# Fitting a minibinder to an Agrobacterium CdiI protein

How do you grip a surface that mixes oily rings with charged and polar groups? Rings favor close packing, but a polar group shut away from water needs a partner. That is the problem posed by our target, a CdiI immunity protein domain-containing protein from Agrobacterium.

Here is the target: MSNTTIIERIKTTWYDFSVGELALTAFIDNYHRDVDAPEGLPYPLIVEAREIAHELQALVWAIKEDCVVDTLPAFRSLTAWIAKVQALRN

And here is our starting design, a helical minibinder of 90 residues: MSLEELAREARKILEEIREAGIDRDIVDAAMAVVEYVELAYAKGGISEEEKLERIEKIIEHLLKIAKNSKSFSERLEELLKAVREAKREQ

Predicted complex (target, then binder):
């Protein structure tokens, strides 16, 4: 699977989440699958993505426990990661 | 209204809705997406069409979230009209 296809799937699922058409847990599952694709991304970006996915999963658990959490830093990390991966296509 | 002004206004309204405490995790995700499309478009990583489509979808979702606020709804409707006019010029 090419980096272009992986990037577009990740962007699409993120966009769907941002407008309430996909649950955050569903996004995280898709993100893991896409990042771990065999012919996908450079290893440093895979490592960074796994760290981001872990942070997002922790937010899901905190929200389920009714903890007050700030989700924006994690979401910004994700979009910064997407921008890095997008730059590989260009 | 220019493409940069449209994205800036969307982010401004998002910040105000975020401060009002309405659906904070979804608003945070939308804010991160607006920040991403602004930067990616400026760097040539996404098309004007992709930027406009994402901003339009975010505004449409915000109208659902903020439907009980006349002031937010009026501003969002005006911005949505401007985005749709910009898309027609594509």
């Amino acid at each position: 699977m090419s980096n272009t296809t992986i990037i577009e799937r990740i962007k699409t699922t993120w966009y769907d989440f941002s407008v309430g058409e996909l649950a955050l847990t569903a996004f995280i599952d898709n993100y893991h699958r896409d990042v771990d694709a065999p012919e996908g991304l450079p290893y440093p970006l895979i490592v960074e993505a796994r760290e981001i996915a872990h942070e997002l999963q922790a937010l899901v658990w905190a929200i389920k426990e009714d903890c007050v959490v700030d989700t924006l830093p994690a979401f910004r990390s994700l979009t910064a990661w997407i921008a890095k991966v997008q730059a590989l296509r260009n | 209204m220019s493409l940069e002004e449209l994205a800036r206004e969307a982010r401004k309204i998002l910040e105000e809705i975020r401060e009002a405490g309405i659906d904070r995790d979804i608003v945070d995700a939308a804010m991160a997406v607006v920040e991403y499309v602004e930067l990616a478009y400026a760097k040539g990583g996404i098309s004007e069409e992709e930027k406009l489509e994402r901003i339009e979808k975010i505004i449409e979702h915000l109208l659902k979230i903020a439907k009980n606020s006349k002031s937010f709804s009026e501003r969002l409707e005006e911005l949505l009209k401007a985005v749709r006019e910009a898309k027609r010029e594509q």

Every structure and binding outcome here comes from computation, and none from measurement. The binder's second helix lies across the target's Trp14, Phe17, Leu72 and Phe75, with its other helices reaching the edges. Each step changes the binder and is compared with the parent sequence, our best design so far.

## 1. Y36K

For the Y36K variant, predicted affinity declines steeply. The binder's Tyr36, on helix 2, packs against the target's Lys11, Thr79, Ile82 and Ala83 and hydrogen-bonds to Gln86. Lysine yields no reliable docked structure, perhaps because a flexible, charged chain replaces that ring poorly.

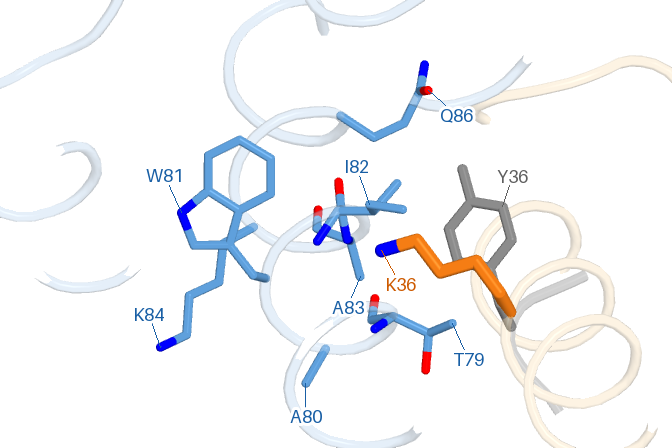
Y36K overlaid on the parent's pose near Thr79, Ile82 and Gln86, with the old side chain gray, the new orange and target residues blue. The close-ups each come from a single predicted structure, whose polar contacts are dashed; the text counts only contacts that most of the models share.

## 2. R18N

R18N is flagged for a large drop in predicted affinity. On binder helix 1, Arg18 forms a salt bridge with the target's Asp70 and touches Leu72. Asparagine is shorter and neutral, but the variant cannot be placed with confidence, so the cause stays open.

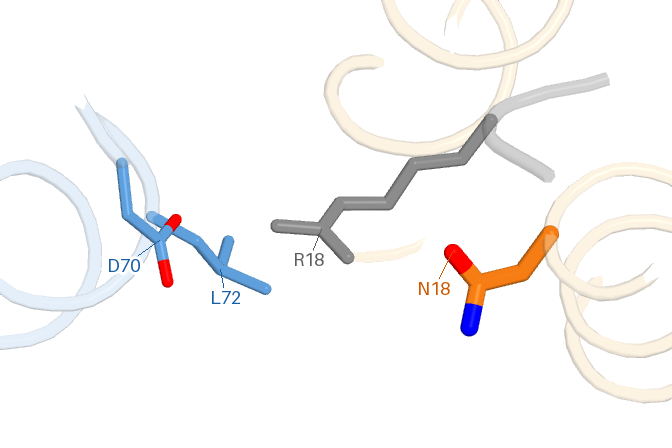
R18N overlaid on the parent's pose beside the target's Asp70 and Leu72.

## 3. I26R, V33I, G45K and R54K

With I26R, V33I, G45K and R54K, the modelled binder holds much less tightly. In the parent sequence, Ile26 meets the target's Phe17, Val33 meets Trp14 and Tyr15, Gly45 bonds to Gln86, and Arg54 rests on Tyr15. No trustworthy complex emerges, and we cannot single out one substitution.

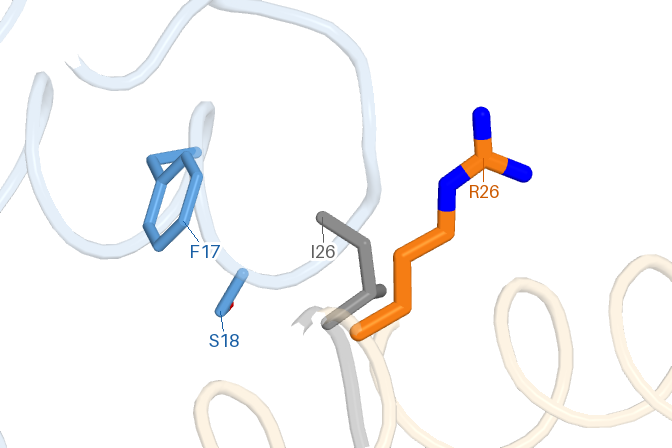
I26R overlaid on the parent's pose near the target's Phe17 and Ser18.

## 4. M31F

In silico, M31F should lower affinity sharply. Met31, on binder helix 2, leans on the target's Leu72. Phenylalanine is also hydrophobic, yet its docking is uncertain; a rigid ring may fit poorly where methionine can bend.

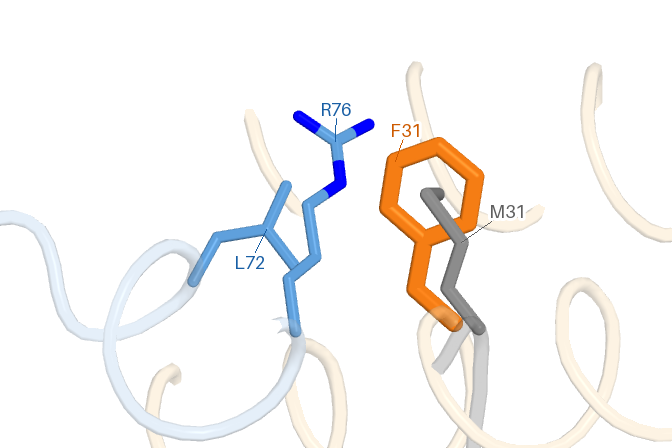
M31F beside the target's Leu72 and Arg76.

## 5. G45N

G45N sends predicted binding strongly upward. Gly45, in a binder loop, offers only a backbone hydrogen bond to the target's Gln86. Asparagine instead packs against the target's Asn90 and hydrogen-bonds to it through both backbone and side chain, plausibly securing this polar edge. We carry it forward.

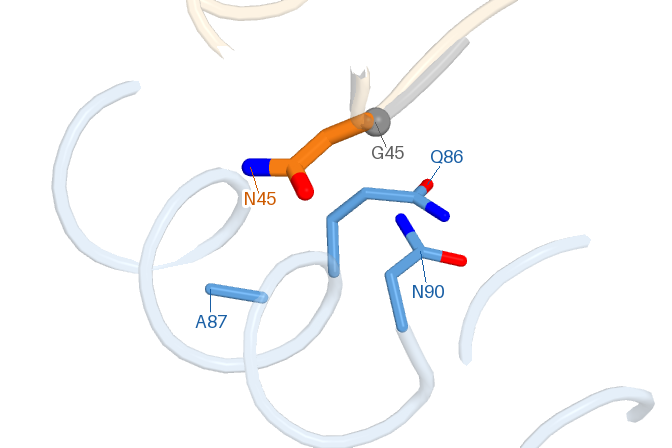
G45N with the target's Gln86, Ala87 and Asn90.

## 6. V33T

Modelling V33T suggests better binding. Val33, on binder helix 2, packs against the target's Trp14 and Tyr15. Threonine, similar in shape, keeps the Tyr15 contact and hydrogen-bonds to Trp14, while the binder's Ala32 gains contact with Arg76. A polar partner for tryptophan probably helps, and Thr33 joins the parent sequence.

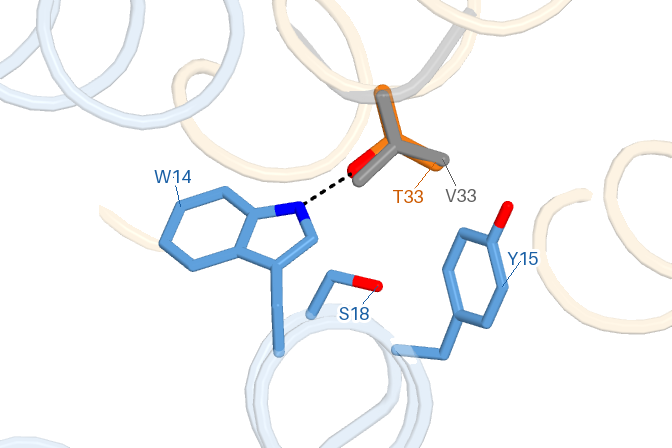
V33T with the target's Trp14, Tyr15 and Ser18.

## 7. A29H

For A29H, computed affinity falls a long way. The binder's Ala29 nestles among the target's Trp14, Phe17, Ser18 and Phe75. Histidine loses Trp14, and the hydrogen bonds from binder Thr33 to Trp14 and Tyr36 to Gln86 disappear. Despite new packing elsewhere, the larger side chain seems to disturb the helix's seating.

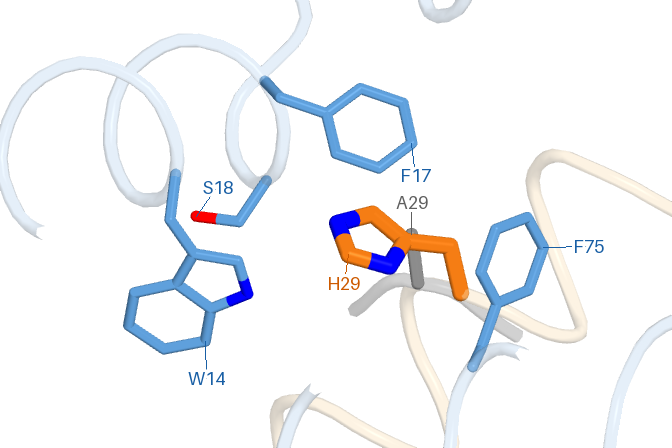
A29H among the target's Trp14, Phe17, Ser18 and Phe75.

## 8. R24F

The prediction flags R24F as far weaker. Arg24, early in binder helix 2, only grazes the target's Thr71, yet phenylalanine leaves us without a dependable complex. The contacts do not explain this.

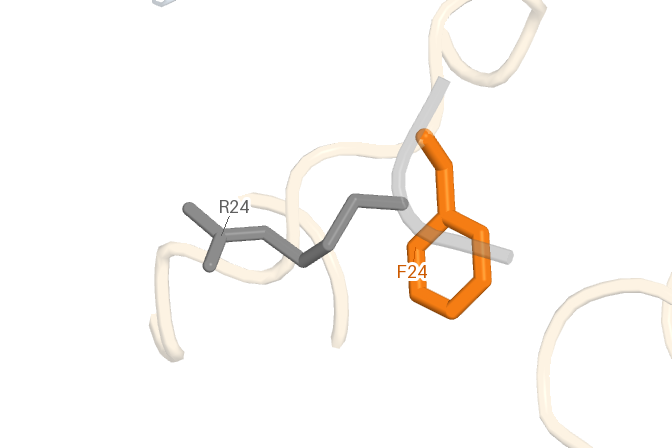
R24F, with no target residue near enough to draw.

## 9. V37L

With V37L, the binder is expected to hold about as tightly. Val37, on helix 2, just brushes the target's Tyr15. The longer leucine packs against it, and the binder's Ala32 gains a backbone hydrogen bond to Thr79. Added contact brings no clear benefit here, so valine stays.

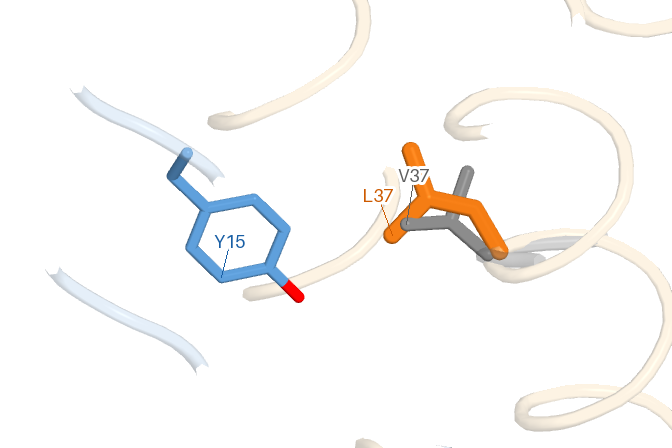
V37L beside the target's Tyr15.

## 10. D28F, A29V, M31W and R54K

In silico, D28F, A29V, M31W and R54K should cut affinity heavily. The binder's Asp28, though near the target's like-charged Asp70, hydrogen-bonds to Thr71 and the Leu72 backbone. Phenylalanine trades those bonds for packing that includes Phe17, Leu24, Leu59 and Ile63.

The binder shifts: Val29 has no steady contact and Thr33 loses Trp14 and Tyr15, although Trp31 still meets Leu72 and Lys54 still meets Tyr15. The new packing apparently cannot make up for the combined disruption.

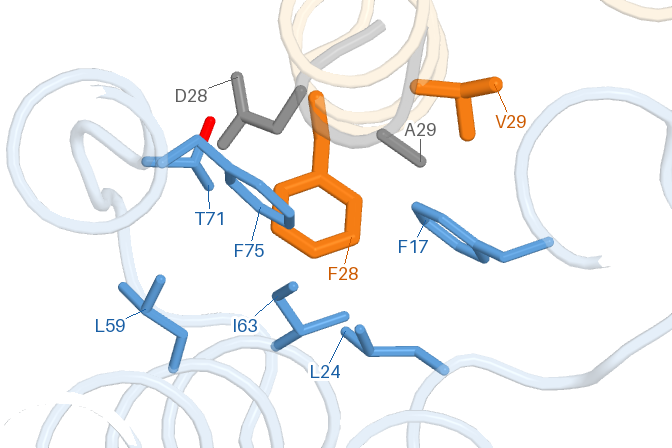
D28F and A29V, with the old binder overlaid on the new pose, near the target's Phe17, Ile63, Thr71 and Phe75.

## 11. M31W

M31W alone points predicted binding steeply downward. Like methionine, tryptophan touches the target's Leu72, but the binder loses Ala32's packing on Arg76 and Glu50's hydrogen bond to Tyr15. Together with step 4, this suggests that position 31 accommodates aromatic bulk poorly.

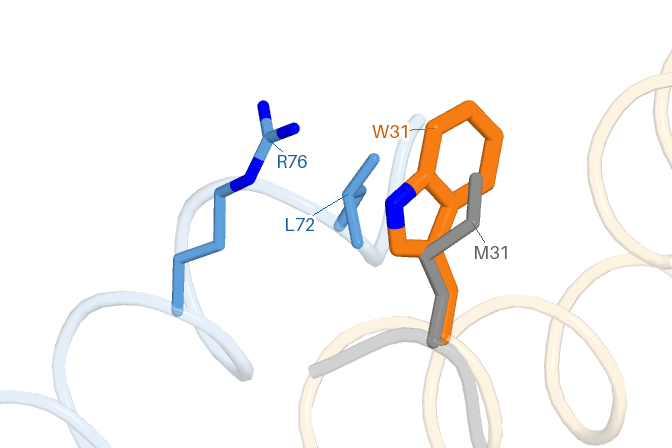
M31W beside the target's Leu72 and Arg76.

## 12. D28G, T33Q, V37T and E50Q

Modelling D28G, T33Q, V37T and E50Q suggests much poorer binding. Gly28 gives up aspartate's hydrogen bonds, Gln33 packs on the target's Trp14 without bonding to it, and Thr37 makes no lasting contact. On binder helix 3, Gln50 loses glutamate's salt bridge to Lys11 and hydrogen bond to Tyr15. These polar losses probably add up, but we cannot separate them.

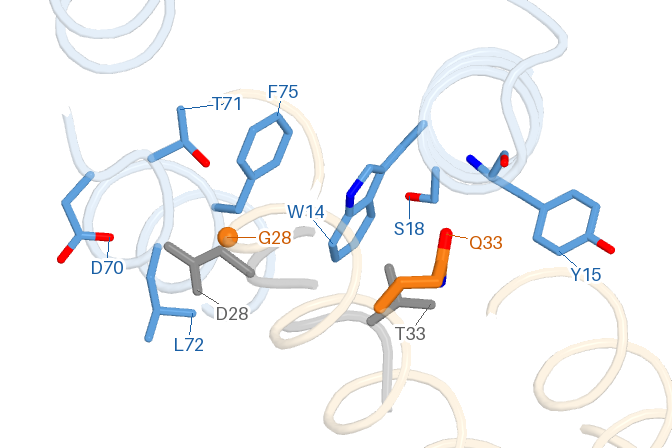
D28G and T33Q near the target's Trp14, Tyr15, Thr71 and Leu72.

## 13. A29F, Y36D, N45L and H61V

For the variant with A29F, Y36D, N45L and H61V, predicted affinity drops severely. It enlarges the snug Ala29, removes the Tyr36 ring, and makes both Asn45, now against the target's Gln86, and His61, bonded to the target's Val19 backbone, nonpolar. Any of these could contribute, and no credible docking remains to inspect.

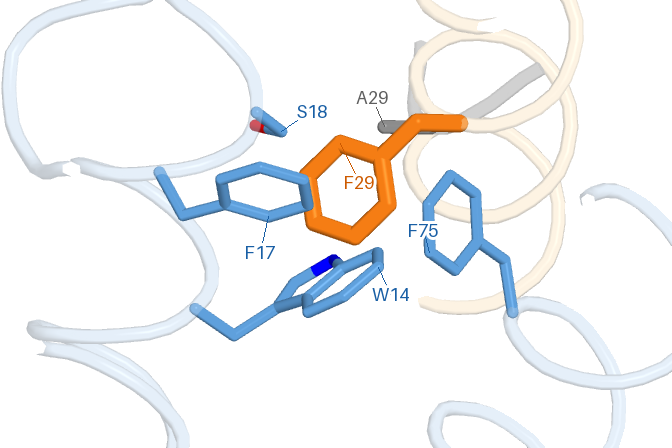
A29F overlaid on the parent's pose among the target's Trp14, Phe17, Ser18 and Phe75.

## 14. D25T, R54V, H61S and K64R

D25T, R54V, H61S and K64R together register a rise in predicted affinity. On binder helix 2, position 25 moves from the target's Thr71 to Phe75. On helix 3, Val54 keeps the Tyr15 contact, Ser61 keeps the bond to Val19's backbone, and Arg64 adds one where lysine had no stable partner.

The binder's Ile26 also gains Phe17, while Asn45 and Ile46 engage Gln86. The credit belongs to the set, and all four substitutions enter the parent sequence.

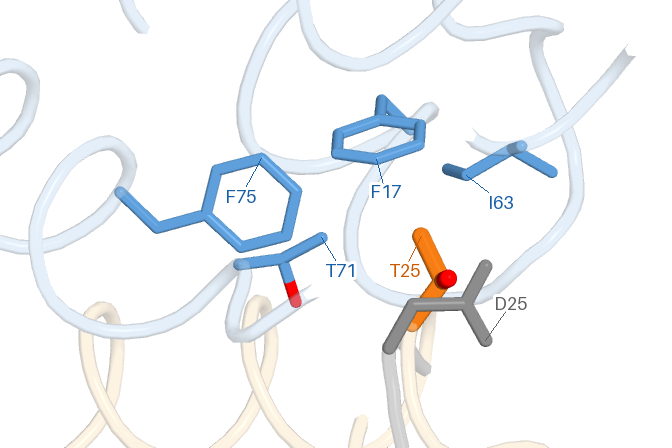
D25T near the target's Phe17, Ile63, Thr71 and Phe75.

## 15. R18Y

With R18Y, the modelled binder holds roughly as well. Tyrosine gives up arginine's contacts with the target's Asp70 and Leu72, and the binder's Ile26 loses Phe17. The salt bridge thus looks dispensable, at least in this parent sequence, and its loss alone is a doubtful explanation for step 2. Arginine stays.

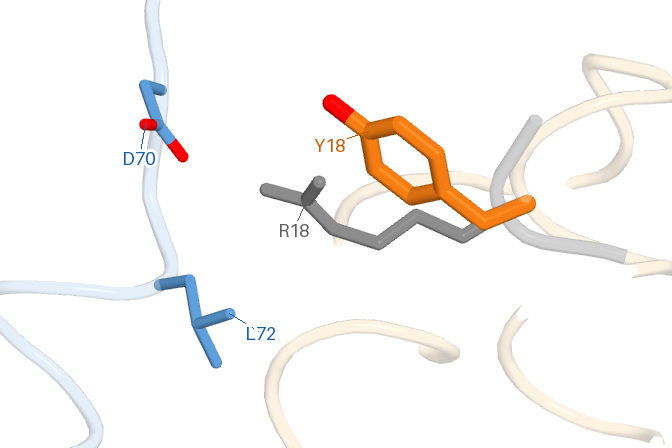
R18Y with the target's Asp70 and Leu72.

## 16. A29M

In silico, A29M should reduce affinity greatly. Like histidine, methionine keeps the target's Phe17, Ser18 and Phe75 but loses Trp14. The binder's Ile26, Ile46 and Glu50 also lose interactions. Even a flexible side chain seems too large here.

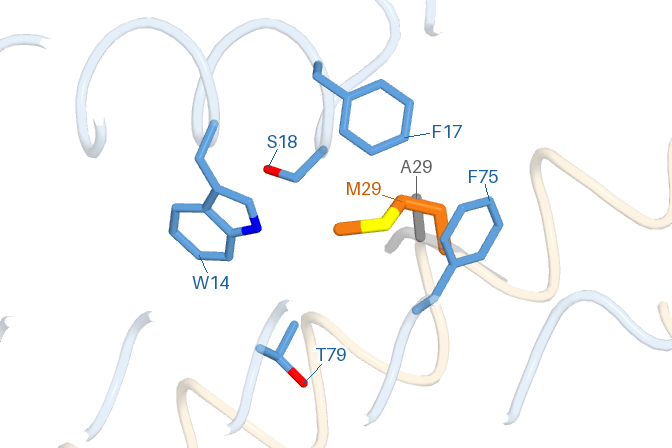
A29M among the target's Trp14, Phe17, Ser18 and Phe75.

## What this target wants

Our best design comes from step 14: MSLEELAREARKILEEIREAGIDRTIVDAAMATVEYVELAYAKGNISEEEKLEVIEKIIESLLRIAKNSKSFSERLEELLKAVREAKREQ

It carries D25T, V33T, G45N, R54V, H61S and K64R. Its interface is modelled with confidence, and it is predicted to bind far better than the start.

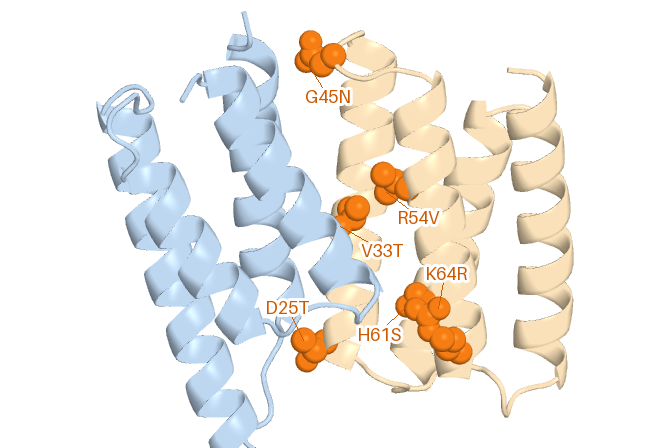
The final complex, with the target pale blue, the binder pale orange and side chains changed from the start as orange spheres.

The predictions favor a closely seated second helix: small Ala29 against the target's aromatic cluster, flexible Met31 on Leu72, Thr33 bonded to Trp14, and the Tyr36 ring over Thr79, Ile82 and Ala83.

Around that core, they favor polar partners, most clearly the binder's Asn45 near the target's Gln86 and Asn90. Asp28 bonded to Thr71, Glu50 paired with Lys11, and Ser61 and Arg64 at Val19's backbone also look useful, though they were changed only in groups.

They argue against larger residues at binder position 29, aromatic rings at 31, and charge in place of Tyr36, and, for unclear reasons, against Asn18 and Phe24. Above all, they favor side chains that add an interaction while leaving their neighbors seated.